Designing an antibody Fv against an archaeal CRM domain

The target is a CRM domain-containing protein from an unclassified archaeon, possibly just one domain of it.

Target sequence: MQISNITTVNIGKNGLTPEILKHLKKLLEQKKIIKIKFLKTAQFTDEELISLPGKIVKKIGRTIIIEKKQ

Starting design: VH: QVQLVQSGGGVVQPRRSLRLSCAASGFTKGTVLMHWVRQAPGKGLEWVAVISLVVDKPYYADSVKGRFTVSRDNSKNTLYLQMNSLRAEDTSVYYCARYGKKRPGGNNTRNPHLTWGQGTLVTVSS VL: QPVLTQPPSASGSPGQRVTISCSGSSSDFEYTSVNWYQQLPGTAPKLLIYSNRRKASGVPDRFSGSKSGTSASLAISGLQSEDEAVYYCAALFINEEINFVFGGGTKLTVL

The site centers on the target's helix from D46 to S51, where acidic residues sit beside the hydrophobic L49 and I50. A loop from Q43 to T45 leads into it, and strand residues K55, I56, K59 and I60 lie nearby. Numbering is sequential along each chain. All structures here are modeled, and every binding outcome is a prediction drawn from the modeled interface, not a measurement.

1. Heavy L33F + heavy V54I + light T32D + light I98L decreases predicted affinity relative to the starting design. In CDR-H1, F33 keeps leucine's contacts with target E47 and I50, but I54 in CDR-H2 only grazes target S51, which valine pressed against. Light L98 gains packing with target I50, and light D32 has little contact. Heavy Y99 and K101 both lose contacts with target E48, a possible cost that cannot be assigned to any one edit.

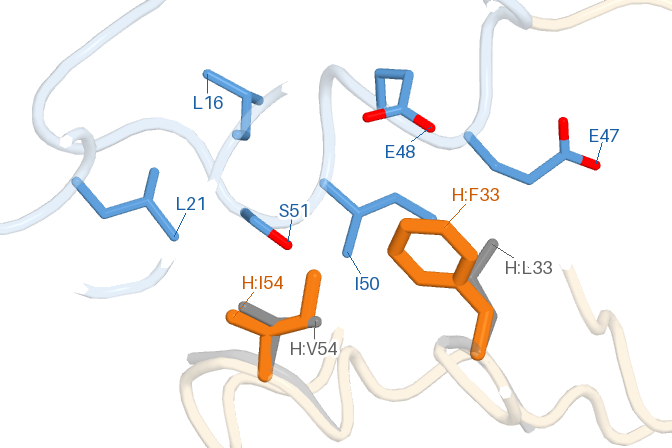
Heavy L33F + V54I near target L21, E47, I50 and S51, with the old binder overlaid on the new pose, old side chains gray, new ones orange and target residues blue. The close-ups each come from a single predicted structure, whose polar contacts are dashed; the text goes by what most predictions agree on, which may be fewer bonds.

2. Heavy R110F leaves computed binding about the same. The CDR-H3 arginine only brushes target Q43, while phenylalanine rests against it. Extra contact with this polar loop residue seems to be worth little.

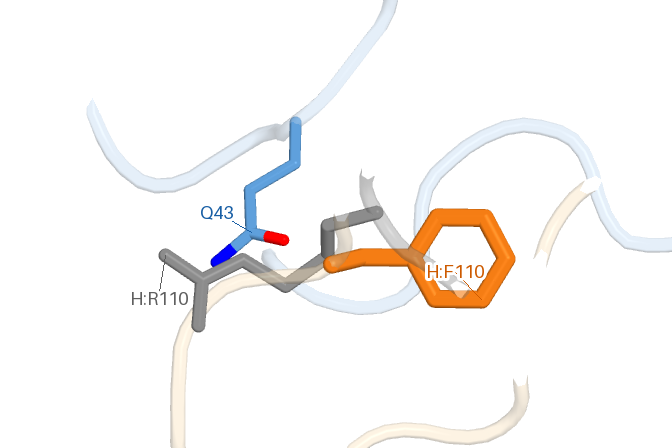
Heavy R110F beside target Q43.

3. With heavy P104I + light S33D, predicted affinity holds steady. Heavy position 104 in CDR-H3 makes no lasting target contact either way. Light D33 in CDR-L1 keeps the backbone hydrogen bond to target D46, which needs no particular side chain, but brings like charges together. Heavy Y99 also loses its hydrogen bond to target E48. The starting design stays.

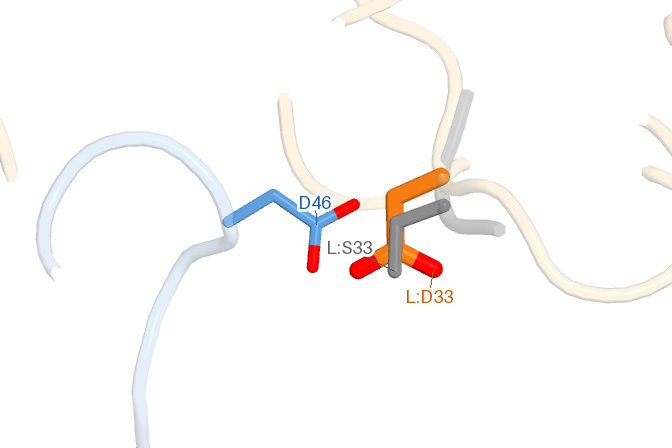
Light S33D beside target D46.

4. Heavy R110Q makes no appreciable difference to computed binding. Glutamine skims target K13 and Q43, much as arginine skimmed Q43, and heavy V54 loses its packing with target S51. The positive charge appears dispensable.

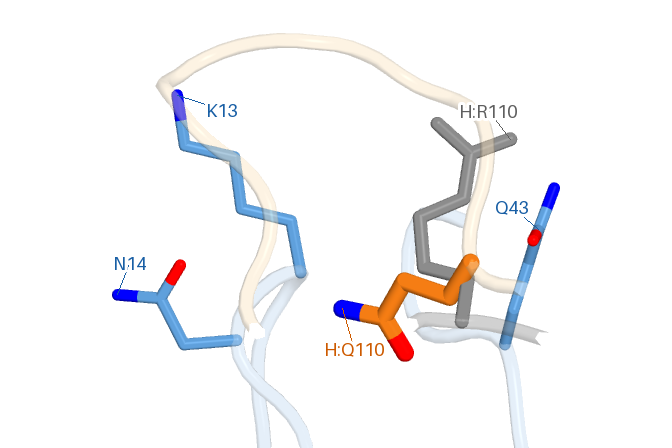
Heavy R110Q with target K13, N14 and Q43.

5. Heavy V55T increases predicted affinity, and this mutant becomes the current lead. Both side chains lie against target S51 from CDR-H2. Threonine keeps valine's branched shape but swaps a methyl for a hydroxyl, which may suit a polar neighbor better. No new hydrogen bond appears at this position, so the contacts alone do not explain the gain.

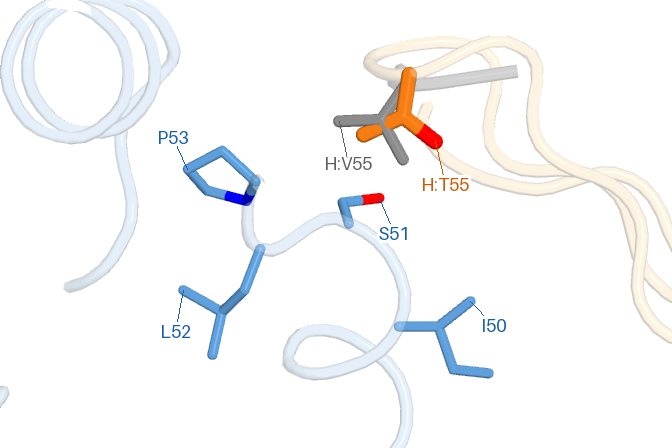
Heavy V55T near target I50, S51, L52 and P53.

6. Heavy R110Q, now on the T55 background, again leaves predicted affinity level. In the current lead, arginine lies against target Q43 and hydrogen-bonds to it, whereas glutamine only grazes target K13, N14 and Q43. Heavy T31 gains a hydrogen bond to the target L16 backbone, which may offset the loss.

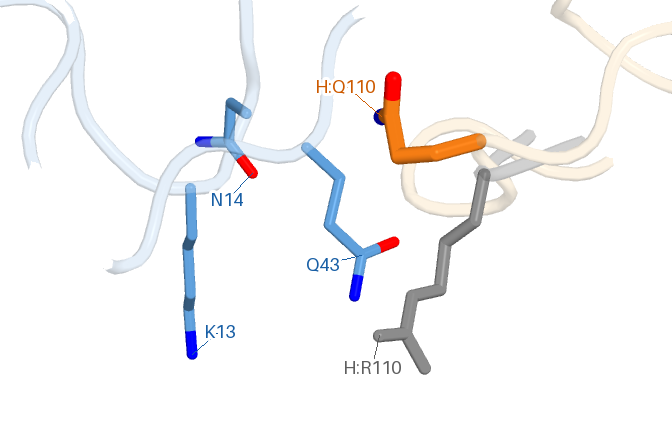
Heavy R110Q with target K13, N14 and Q43.

7. For heavy V54L + heavy N108I + heavy R110T + light S51N, computed binding is essentially unchanged. Heavy L54 keeps target S51 but gives up target L21, heavy T110 loses the hydrogen bond to target Q43, and heavy 108 stays clear of the interface. In CDR-L2, N51 hydrogen-bonds to the target F44 backbone and meets T45, where serine made only slight contact. Gains and losses may cancel, and none of these edits is kept.

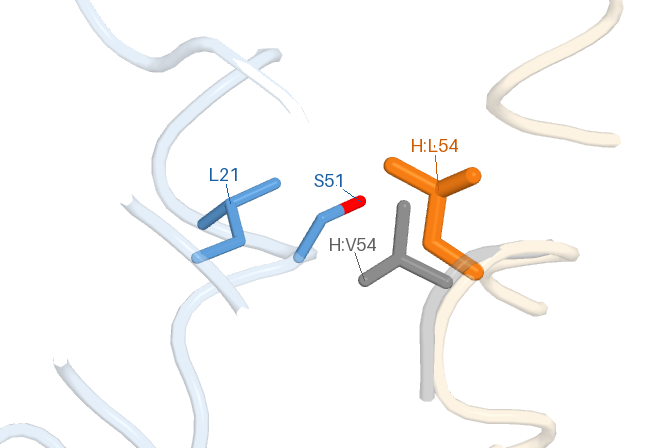
Heavy V54L between target L21 and S51.

8. Heavy V32Y + heavy L33N + heavy R110A + light S33K also leaves predicted affinity about where it was. Heavy Y32 reaches the target L16 backbone and E48, and light K33 adds a hydrogen bond to the target F44 backbone. Heavy N33 still touches target I50 and, with heavy H35, hydrogen-bonds to target E47, while light N35 lets go of it. Heavy A110 cannot hydrogen-bond to target Q43 as arginine did. New polar contacts must pay for shedding water, which may be why they bring no net gain.

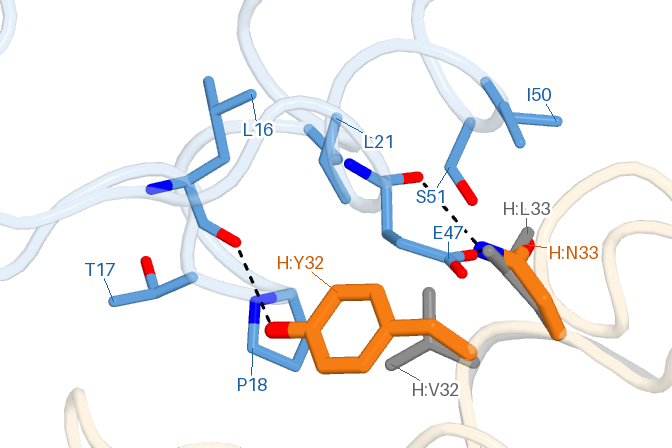
Heavy L33N + V32Y near target L16, L21, E47, I50 and S51.

9. Heavy S52G + heavy Y99W sends computed binding sharply down. Glycine removes the CDR-H2 hydroxyl that hydrogen-bonded to target S51. Tryptophan in CDR-H3 touches target T45 and E47, but loses tyrosine's hydrogen bond to T45 and its contact with E48. The pose shifts, and heavy V54 and T55 leave target S51 for K22 and P53. The two hydroxyls probably help hold the helix in register, though this mutant cannot separate their roles.

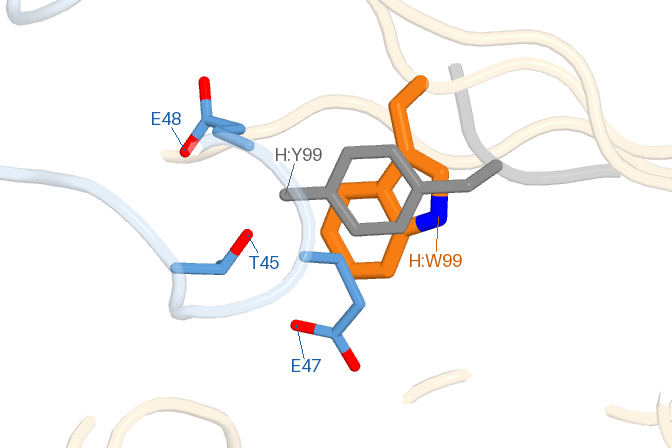
Heavy Y99W with target T45, E47 and E48.

10. Predicted affinity increases with heavy T109R + light I94F, and both edits enter the current lead. Heavy 109 has no steady target contact before or after. In CDR-L3, isoleucine touched target L49 and I56, and phenylalanine extends that to D46 and K59, while light Y31 picks up target I60. The ring plausibly covers more of the hydrophobic patch between helix and strand, making it the likelier contributor.

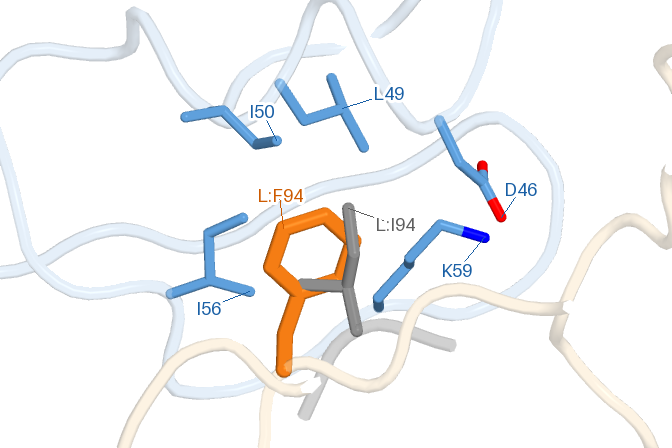
Light I94F with target D46, L49, I50, I56 and K59.

11. Heavy R110N + light S51A has little effect on computed binding. Both positions go from glancing contacts with the target's Q43 to T45 loop to no steady contact. Light R54 takes up a hydrogen bond to target Q43 and light F94 reaches target I50, while light Y31 loses target I60. The contacts are reshuffled, and the current lead stands.

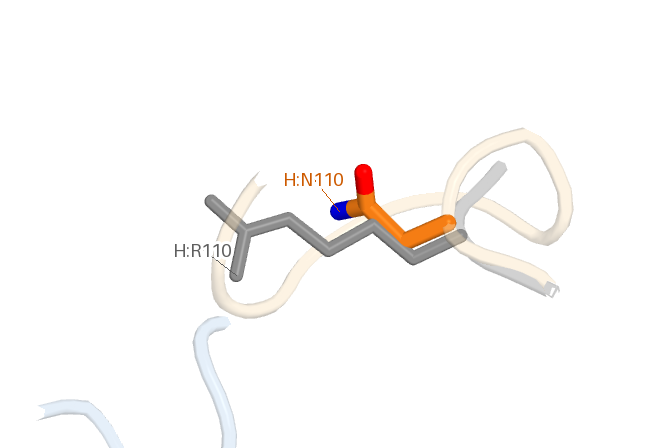
Heavy R110N, with no target residue close enough to be drawn.

12. With heavy V32I + light Y31N + light L92I + light N95G, computed binding goes up, and all four are carried forward. Light N31 in CDR-L1 keeps the backbone hydrogen bond to target K59 but drops tyrosine's contact with I60. Light I92 keeps target D46 and trades I50 for E47, while light F94 gains I50. Heavy I32 and light G95 make only faint contacts. CDR-L3 may settle better against the helix, but no single edit can take the credit.

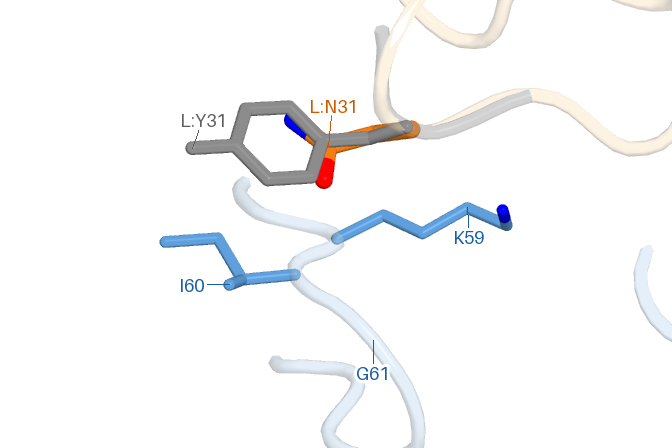
Light Y31N beside target K59, I60 and G61.

13. Heavy R110Y + light N31I decreases predicted affinity. Tyrosine gives up the hydrogen bond that arginine now makes to the target K13 backbone, and spreads over target Q43, T45 and E48. Light I31 keeps the backbone bond to target K59 and also leans against that residue, while light F94 loses it. Isoleucine may be crowding out the ring, though the tyrosine could be responsible too.

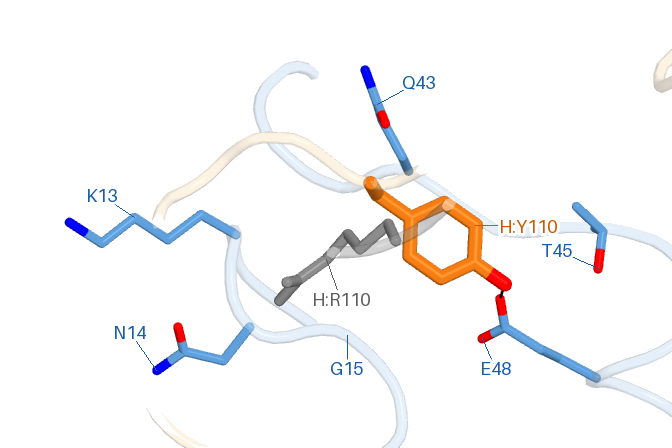
Heavy R110Y near target K13, Q43, T45 and E48.

14. Heavy R110F on the current lead leaves computed binding flat. Phenylalanine loses the bond to the target K13 backbone and only brushes Q43. Losing that bond is apparently affordable, which points tentatively to light N31I or tyrosine's own contacts as the trouble in mutant 13.

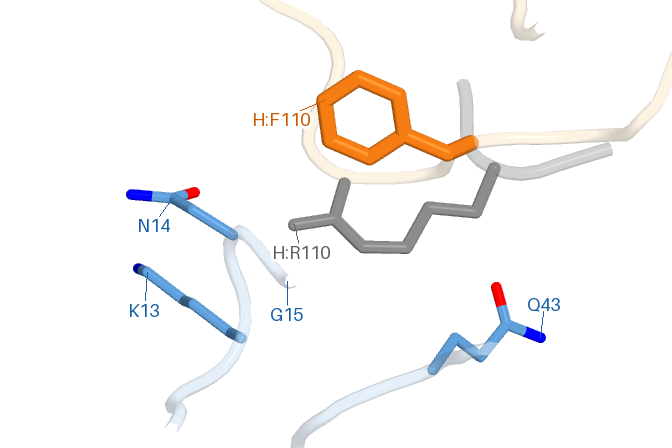
Heavy R110F near target K13, N14, G15 and Q43.

15. Heavy L33T keeps predicted affinity roughly constant. Threonine retains contact with target I50 and replaces leucine's packing against E47 with a hydrogen bond. As in mutant 8, heavy H35 gains a bond to target E47 and light N35 loses one. The glutamate seems to change partners at no net benefit, so leucine stays.

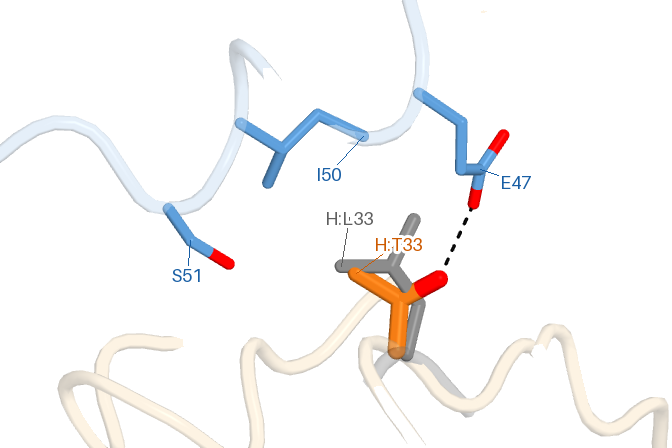
Heavy L33T with target E47, I50 and S51.

16. Light F94I makes computed binding go down. Isoleucine keeps target L49 and I56 but loses D46, I50 and K59. New contacts from heavy R110 to target N14 and from light F100 to target I50 do not make up the difference. This lone reversion shows that the phenylalanine matters in the model, probably through its broader coverage.

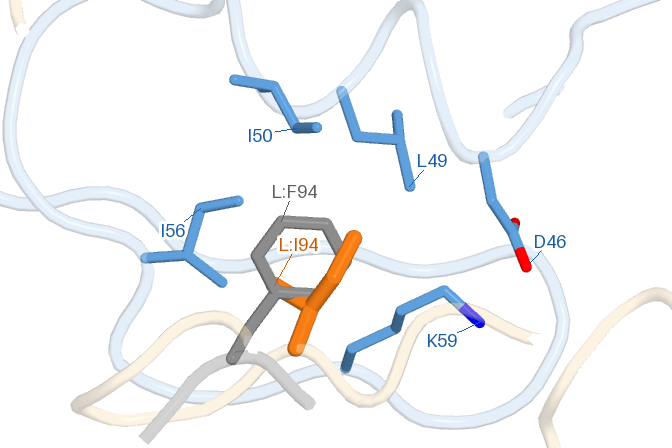
Light F94I with target D46, L49, I50, I56 and K59.

The best design is mutant 12, which carries heavy V32I + V55T + T109R and light Y31N + L92I + I94F + N95G. Its predicted affinity is far higher than the starting design's, and its interface is modeled with confidence.

Final design: VH: QVQLVQSGGGVVQPRRSLRLSCAASGFTKGTILMHWVRQAPGKGLEWVAVISLVTDKPYYADSVKGRFTVSRDNSKNTLYLQMNSLRAEDTSVYYCARYGKKRPGGNNRRNPHLTWGQGTLVTVSS VL: QPVLTQPPSASGSPGQRVTISCSGSSSDFENTSVNWYQQLPGTAPKLLIYSNRRKASGVPDRFSGSKSGTSASLAISGLQSEDEAVYYCAAIFFGEEINFVFGGGTKLTVL

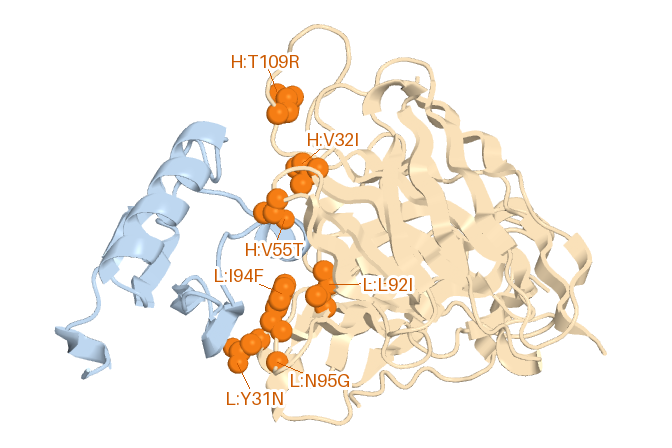
The final complex, with the target pale blue, the binder pale orange and side chains that differ from the start shown as orange spheres.

The predictions favor a binder that covers this target's hydrophobic patch and meets the polar residues around it. Light 94 does better with phenylalanine than isoleucine, spanning target L49, I50, I56 and K59. Heavy L33, heavy Y59 and light I98 also enclose I50, although heavy 33 accepts a small polar residue. Beside target S51, threonine is preferred to valine at heavy 55. The hydroxyls of heavy S52 and Y99, bonded to target S51 and T45, are worth keeping.

In the final model, the target's charges find partners in heavy K101 for E48, light N35 for E47 and light E96 for K55, none of them tested by an edit. Light 31 and 33 make backbone hydrogen bonds to target K59 and D46. Heavy 110 tolerates many side chains and shows no benefit from any replacement tried. The predictions argue against removing heavy S52's hydroxyl while enlarging Y99, against shrinking light F94 and, less firmly, against isoleucine at light 31 or edits that loosen the packing around target E48.